Binder substitutions against a bacterial putative pre-16S rRNA nuclease

Target sequence: MAIVAIKELRSHLPLKSRLLGMDHGEKTLGLALSNPELTIATPFKTLRRTTFTENLKELSALSREYGVRGFVIGLPLNMDDSEGPRAQSVRHFAANLLKAKDTLGFEPVITFFDERLSSFAVEDFLAEERKMPHKKRKEIIDALAASHILQGALEALTKL

Starting minibinder: QDEERRREYEREYRRLERLEEEAQREVMMISDDYDDEIIRIFIRYLARQFRRKFRRLERRFAR

Predicted complex (target, then binder):
Amino acid sequence: MAIVAIKELRSHLPLKSRLLGMDHGEKTLGLALSNPELTIATPFKTLRRTTFTENLKELSALSREYGVRGFVIGLPLNMDDSEGPRAQSVRHFAANLLKAKDTLGFEPVITFFDERLSSFAVEDFLAEERKMPHKKRKEIIDALAASHILQGALEALTKL
Amino acid sequence: QDEERRREYEREYRRLERLEEEAQREVMMISDDYDDEIIRIFIRYLARQFRRKFRRLERRFAR
């Protein structure tokens, strides 16, 4: 259906739908999940990026299980507000997701959120965290980043 | 005026407490998919984020 501004997101969602936040990385897709009231985000999981078709199946299953009907995707802008290859990759992924209503089982609504400041919050937490399992560090970091992106969007949506 | 402001602070404080409890429940909902170390890290991350929210609330009403 549409990529929408954050202010318009709620009007496109059925009642009690969750949002899925995404940190779209080169090799991973970090995920966070909102509550149905769209007030709080929690870290959820991290997927390996394989093919769009396989990742779409995973996203569709998760969306069905948790009642997700919309996506908040971090947009990695350059510091001068221009878009580089990473931002274009995110937009391409979103365009493919918009076309995927048959596999998803719903008409997705998508918004982008500027992720340039999200890494500072995660880095601050990691500086104090002493008991990080080394083998799962990247998986954890990507889920935390997605959570911070989604929480920022939810706060913009509610205007706290 | 002071009582109205105090009641507003208390309402917002209780709202944040309920949100933090809900966030913990949301993380526990996914706990069977992860080992305990990851879940504890997610909970500590959320606790840090809520600590920031409580400090912001206190500053808003500390005049």

Every structure here is computed, and each statement about binding is inferred from those structures rather than measured.

1. The starting design is the first template, the design to beat. Its Ile41 touches target Phe125, Met132, Pro133 and Ile140, while its Arg48 forms a salt bridge with target Glu128. What do I41L and R48Y do? Prediction: The variant comes out behind and is set aside. Binder Leu41 keeps most of the old contacts, but Tyr48 cannot form the salt bridge, which may contribute to the decline.

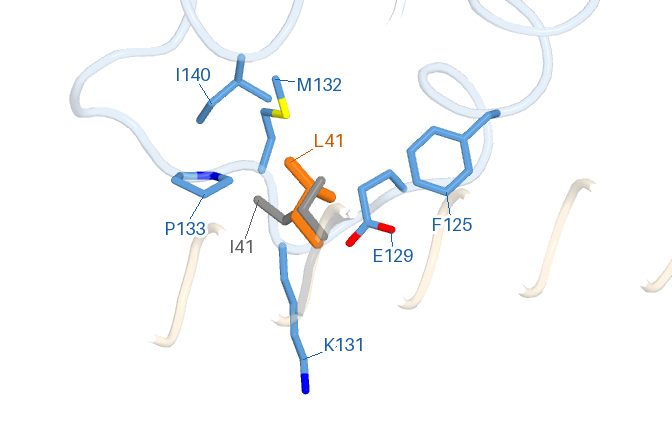
I41L beside target Phe125, Met132 and Ile140, with the old side chain gray, the new one orange and target residues blue. Throughout, dashed lines are the polar contacts of just the one model drawn; the description keeps to bonds found in a majority of the models.

2. Binder Asp35, in the loop, grazes target Lys136, and binder Glu37, in helix 2, rests against target Pro133. Does removing their charges with D35S and E37Q matter? Prediction: Modelled binding is about the same, and the template stays. Ser35 has no lasting contact, while Gln37 keeps target Pro133 and hydrogen-bonds to the Lys131 backbone. Neither charge seems essential.

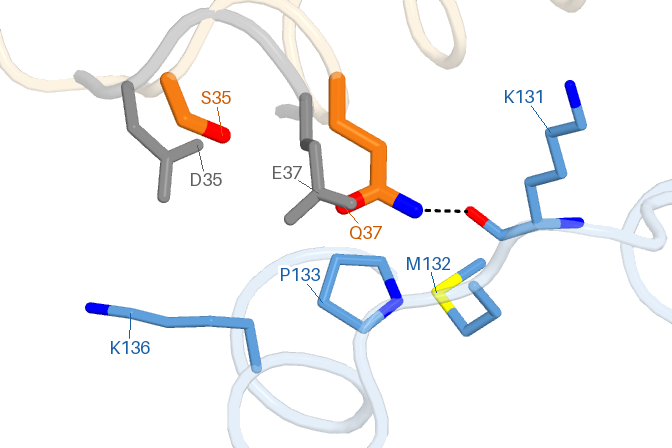
E37Q and D35S near target Lys131, Pro133 and Lys136.

3. Binder Met29 touches target Tyr66, Asp33 pairs with target Lys45, and Phe42 sits among target Pro43, Ile140, Ala143 and Leu144. How do M29W, D33Y and F42R fare? Prediction: They are expected to destabilize the complex severely and are dropped. Trp29 adds target Arg18, but Tyr33 loses the salt bridge and Arg42 leaves target Ile140, Ala143 and Leu144. Placing a charge at this nonpolar patch is a plausible cause.

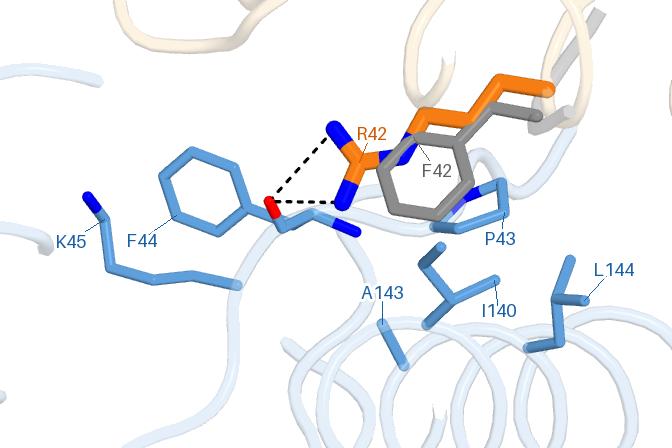
F42R with target Pro43, Phe44, Ile140 and Leu144.

4. Binder Ala23 only brushes target Ile40 and Thr42, Ile30 meets target Phe44, and Phe50 meets target Ile40. What follows from A23N, I30L and F50W? Prediction: The variant is more likely to bind, by the model, and becomes the template. Asn23 hydrogen-bonds to target Thr42 and the Ala41 backbone, Leu30 reaches target Leu33, Thr42, Phe44 and Tyr66, and Trp50 stays on target Ile40. Helix 1 appears better seated, though no single substitution can take the credit.

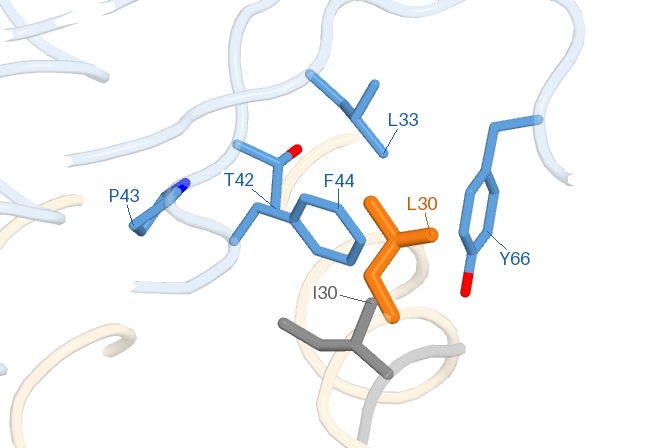
I30L among target Leu33, Thr42, Phe44 and Tyr66.

5. Binder Glu37 touches target Pro133, Phe42 occupies its nonpolar patch, and Leu46 lies against target Pro43. What is the effect of E37Q, F42Y and L46Y? Prediction: This design falls far behind the template, which stays. Tyr46 hydrogen-bonds to target Ser147 and the Ala41 backbone, but binder Asn23 loses its hydrogen bonds and Tyr42 loses target Ile140 and Ala143. Since E37Q was tolerated in trial 2, the tyrosines are the likelier cause.

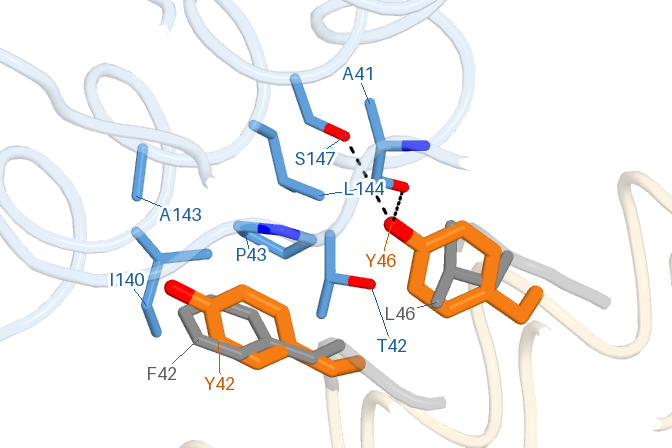
F42Y and L46Y near target Ala41, Pro43, Leu144 and Ser147.

6. Binder Val27 contacts target Thr42, Glu37 contacts target Pro133, and Arg48 engages target Phe125 and Glu128. Where do V27Y, E37Y and R48N leave the design? Prediction: By the model it is less likely to bind, so it is not kept. Tyr37 gains a hydrogen bond to target Glu129, but Asn48 lacks the salt bridge, and the binder shifts, its Leu19 and Glu22 leaving target Ile40. The added bulk may disturb the fit.

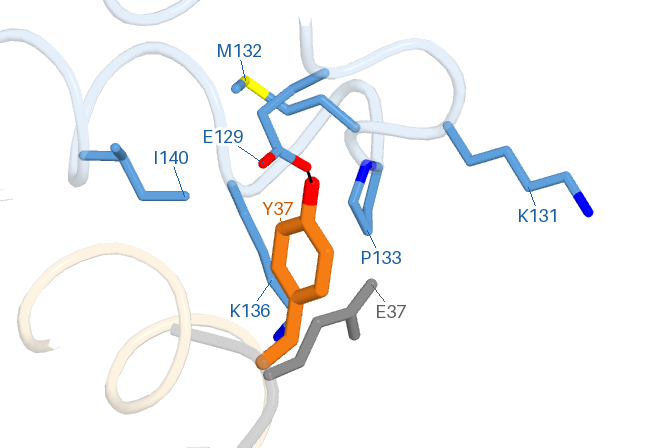
E37Y beside target Glu129, Met132, Pro133 and Ile140.

7. Binder Leu30 nestles by target Phe44 and Tyr66, Ile41 touches target Phe125, Met132 and Ile140, and Arg44 pairs with target Glu129. What happens with L30Y, I41F and R44H? Prediction: The set is predicted to destabilize the complex, and the template stands. Tyr30 adds a hydrogen bond to target Arg18, but Phe41 and His44 both lose target Phe125, and the salt bridge disappears. Uncovering that ring may outweigh the new bond.

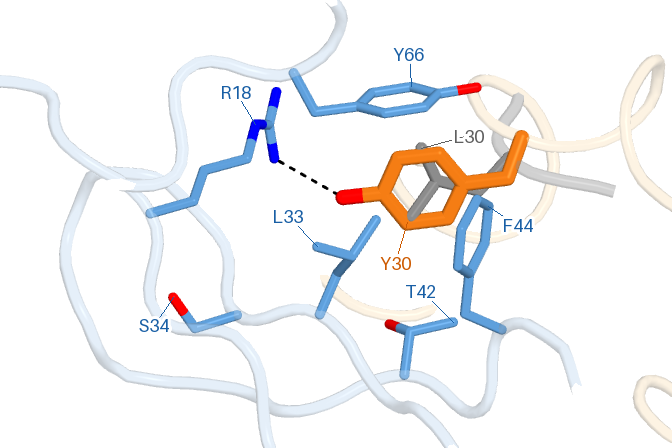
L30Y with target Arg18, Leu33, Phe44 and Tyr66.

8. Binder Glu22 hydrogen-bonds to target Asn35, and Ile41 lies on the nonpolar surface around target Phe125. How does the design respond to E22S and I41R? Prediction: It is far less likely to bind, by the model, and is discarded. The binder cannot be placed reliably, so there are no new contacts to interpret. Charged arginine may be a poor match for that surface.

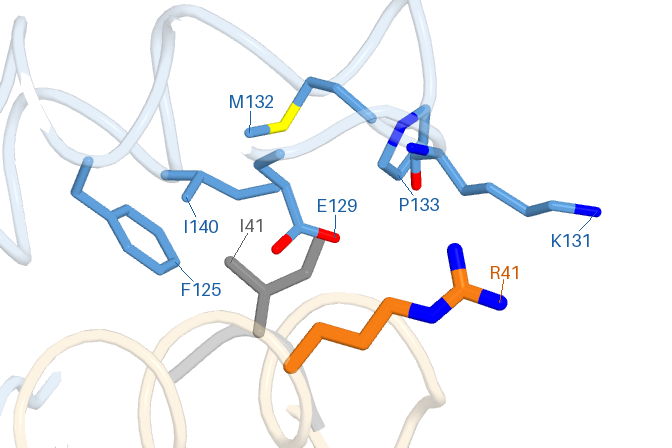
I41R laid onto the template's pose, near target Phe125, Met132 and Ile140.

9. Binder Val27 leans on target Thr42, while Asp35 has only a glancing contact with target Lys136. What comes of V27Q and D35F? Prediction: The variant comes out far behind, leaving the template in place. Its position on the target is uncertain, and contacts do not explain the result. Serine was tolerated at binder position 35, so losing that charge is unlikely to be the whole cause.

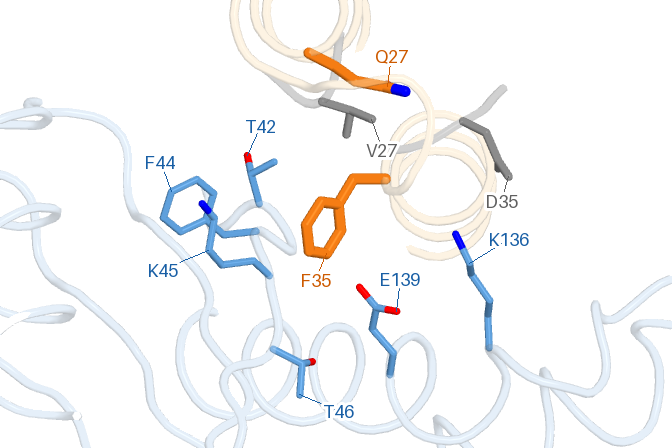
D35F and V27Q laid onto the template's pose, near target Thr42, Lys45 and Lys136.

10. Binder Tyr34 touches target Lys45 and hydrogen-bonds to the Phe44 backbone. Binder Tyr45 contacts target Val122, Phe125 and Leu144 and hydrogen-bonds to His148. What do Y34W and Y45F bring? Prediction: The pair is predicted to stabilize the complex, giving a new template. Trp34 keeps the backbone bond and also lies against target Phe44 and Glu139. Phe45 retains its nonpolar neighbors and rests against target His148, and binder Arg48 gains a salt bridge to target Asp124. A closer fit of either ring could explain the gain.

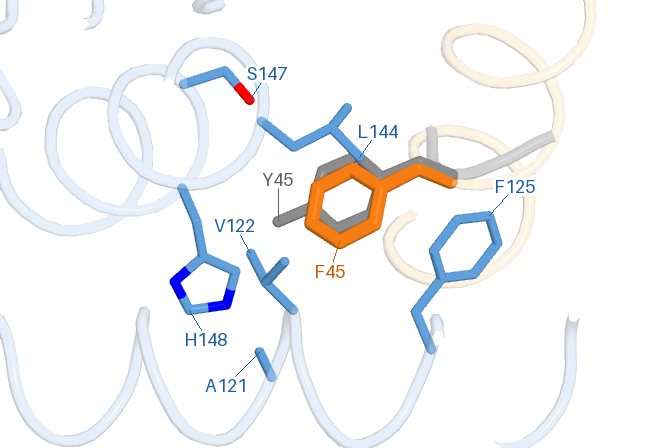
Y45F among target Val122, Phe125, Leu144 and His148.

11. Binder Glu22 bonds to target Asn35, Leu30 contacts target Leu33, Thr42, Phe44 and Tyr66, and Glu37 meets target Pro133. How do E22H, L30Q and E37H compare? Prediction: They put the design far behind and are not kept. His37 adds target Lys131, but His22 has no stable partner and Gln30 retains only target Tyr66. A polar side chain at position 30 may help unseat helix 1.

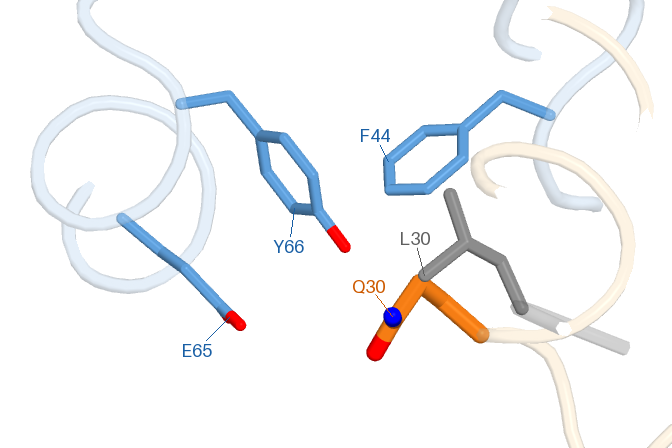
L30Q near target Phe44, Glu65 and Tyr66, with the old binder laid onto the new pose.

12. Binder Arg40 makes no consistent contact, and Gln49 touches target His148. What changes with R40G and Q49H? Prediction: The design is about as likely to bind as the template, which is retained. Gly40 also lacks a partner, while His49 touches target Gln151 and hydrogen-bonds to Glu155. The exchanged contacts may be of similar worth.

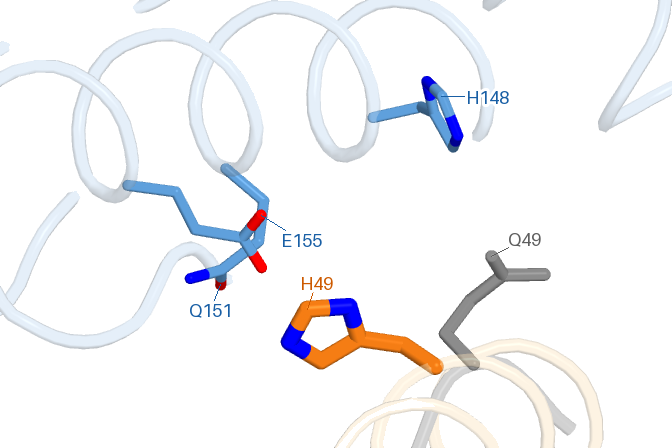
Q49H beside target His148, Gln151 and Glu155.

13. Binder Trp34 covers target Phe44, Lys45 and Glu139, and Leu46 touches target Pro43. What results from W34E and L46K? Prediction: Strong destabilization is expected, and both are dropped. Glu34 hardly reaches the target. Lys46 hydrogen-bonds to target Gln151 and the Ala41 backbone, while binder Asn23 loses its bonds, as in trial 5. Both the missing ring and competition for that backbone could contribute.

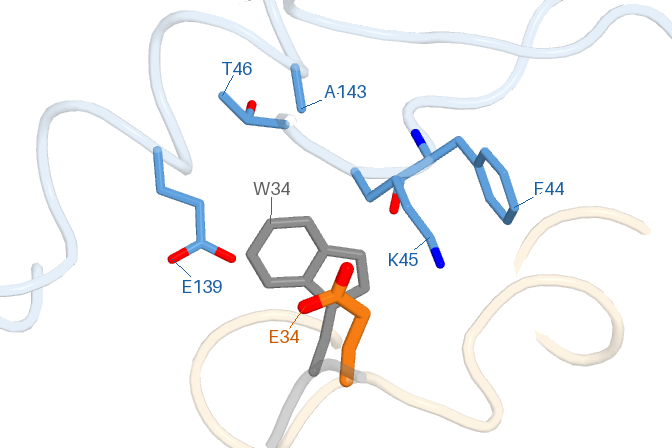
W34E near target Phe44, Lys45 and Glu139.

14. Binder Ile38 contacts target Lys136 and Ile140, Gln49 meets target His148, and Arg56 skims target Glu155. Do I38V, Q49L and R56Y make a difference? Prediction: The variant comes out about level, so the template stays. Val38 keeps only target Ile140, Leu49 keeps target His148, and Tyr56 finds no regular partner. A new salt bridge from binder Asp35 to target Lys136 may offset the small losses.

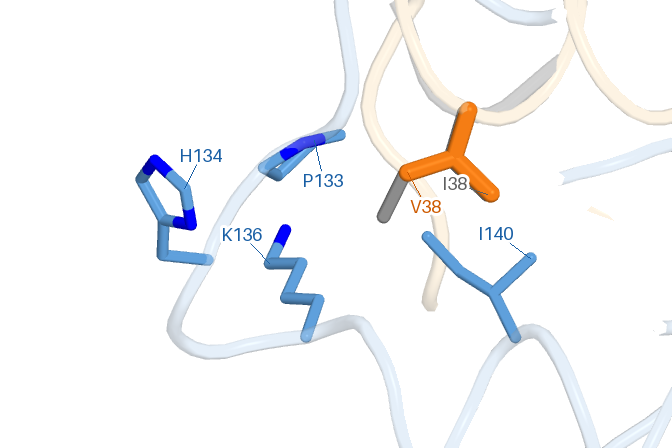
I38V with target Pro133, Lys136 and Ile140.

15. Binder Glu26 pairs with target Arg18, and both it and binder Val27 touch target Thr42. How do E26D and V27I turn out? Prediction: Computed stability is essentially unchanged, and the template is kept. Both new residues still touch target Thr42, but the shorter Asp26 loses the salt bridge, suggesting that this pairing contributes little.

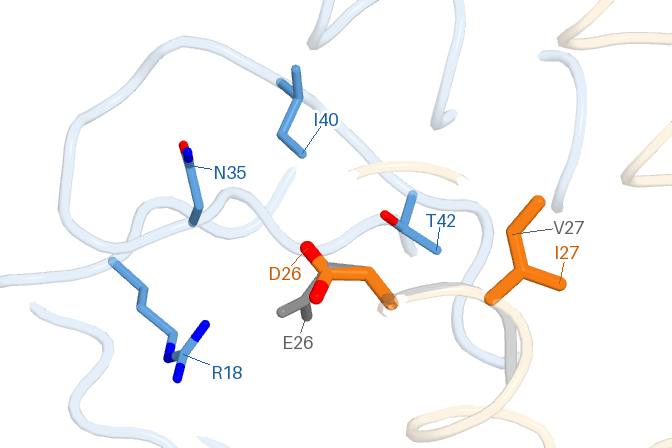
E26D and V27I near target Arg18 and Thr42.

16. Binder Val27 touches target Thr42, Arg44 pairs with target Glu129, and Arg48 pairs with target Asp124 and Glu128. What do V27L, R44V and R48E do? Prediction: The design roughly ties with the template and does not replace it. Leu27 keeps target Thr42 and Val44 touches target Phe125, but Glu48 disengages and the arginines' salt bridges vanish. They appear dispensable, perhaps because water competes for surface charges, which weakens the salt-bridge explanation for trial 1.

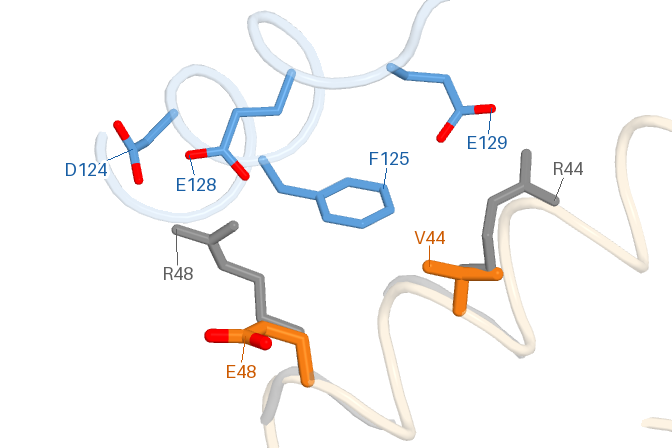
R44V and R48E beside target Asp124, Phe125, Glu128 and Glu129.

17. Binder Leu19 touches target Ile40, Asn23 bonds to target Ala41 and Thr42, and Phe42 contacts target Pro43, Ile140 and Leu144. What about L19A, N23R and F42V? Prediction: Binding becomes far less likely, by the model, and the template holds. Arg23 bonds to target Gln151 and the Ala41 backbone, but Ala19 scarcely reaches target Ile40 and Val42 loses target Ile140. The smaller side chains probably leave nonpolar surface poorly covered.

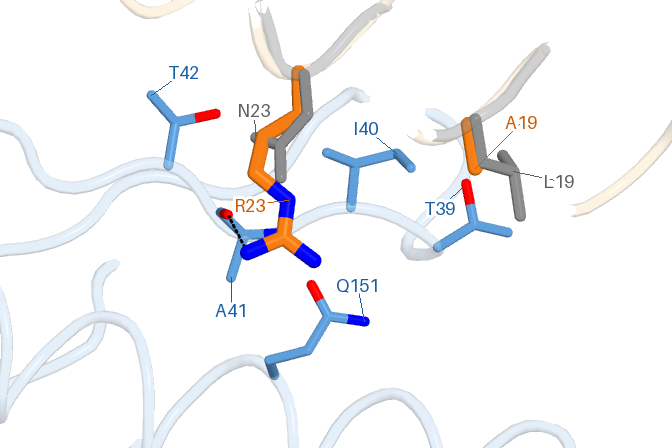
N23R and L19A near target Ile40, Ala41, Thr42 and Gln151.

18. Binder Arg15 has no persistent contact, Phe42 sits between target Pro43, Ile140 and Leu144, and Lys53 pairs with target Glu155. How do R15Q, F42W and K53R fare? Prediction: The variant lands far behind and is set aside. Gln15 stays unengaged and Arg53 keeps the salt bridge. Trp42 hydrogen-bonds to the target Ile140 backbone, while binder Trp34 no longer rests against target Phe44. The larger ring may fit poorly, though the contacts do not clearly explain so large a drop.

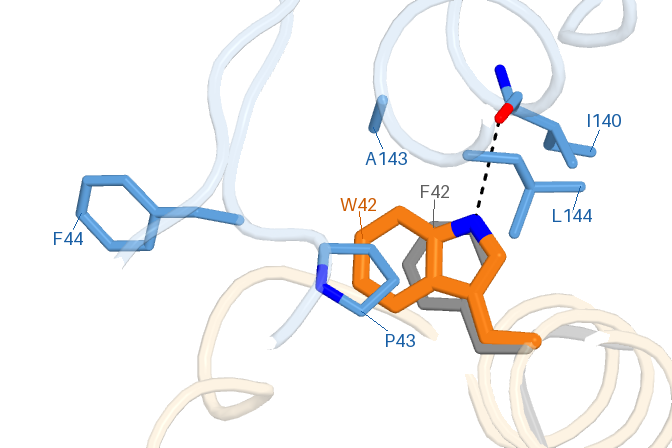
F42W among target Pro43, Ile140, Ala143 and Leu144.

19. Binder Arg44 engages target Phe125 and Glu129, Phe45 contacts target Val122, Phe125, Leu144 and His148, and Gln49 also meets target His148. What follows from R44I, F45M and Q49E? Prediction: They are expected to destabilize the complex greatly and are not adopted. Ile44 moves to target Glu128, Met45 loses target Val122 and His148, and Glu49 bonds to target Ser119 but lies near Glu155. Positions 44 and 49 tolerated other substitutions, so the lost ring and the new charge repulsion are plausible causes.

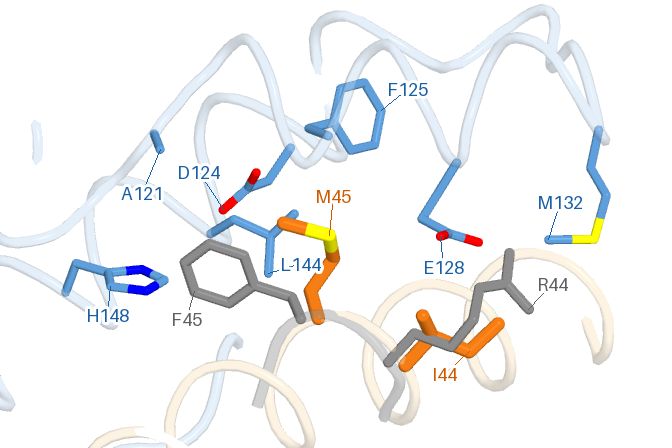
F45M and R44I near target Phe125, Glu128, Leu144 and His148.

The best design overall is the template from trial 10, carrying A23N, I30L, Y34W, Y45F and F50W. It comes out ahead of the start in the prediction, with a confidently modelled interface.

Final sequence: QDEERRREYEREYRRLERLEEENQREVMMLSDDWDDEIIRIFIRFLARQWRRKFRRLERRFAR

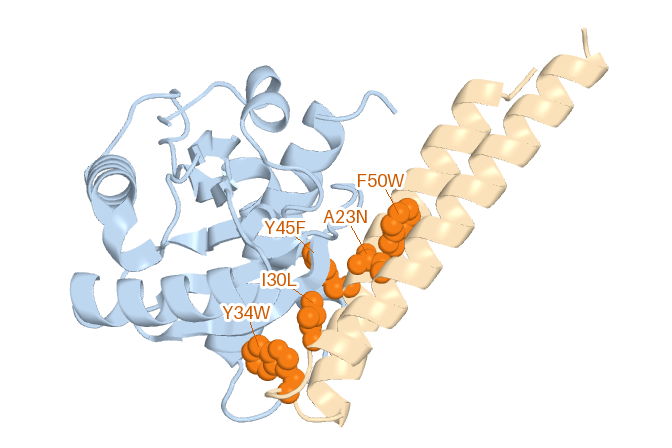
The final complex, with the target pale blue, the binder pale orange and side chains that differ from the start as orange spheres.

The predictions favor a binder that covers the target's nonpolar surfaces with side chains of matching size. On helix 2, that means Phe42 against target Pro43, Ile140 and Leu144, Phe45 against target Val122, Phe125, Leu144 and His148, Ile41 against target Phe125 and Ile140, and Leu46 against target Pro43. Elsewhere they favor Leu30 beside target Phe44 and Tyr66, a small hydrogen-bonding Asn23 beside target Ala41 and Thr42, and large aromatics at binder positions 34 and 50. These preferences are inferred from substitutions made in groups.

Every trial that replaces binder Phe42 falls far behind, even with another aromatic ring. The predictions also disfavor designs with charges at binder positions 34, 41 or 46, glutamine at 27 or 30, tyrosine at 46, or an acid at 49 near target Glu155. The salt bridges from binder positions 26, 44 and 48 appear optional, and extra hydrogen bonds do not rescue designs that give up the central nonpolar fit.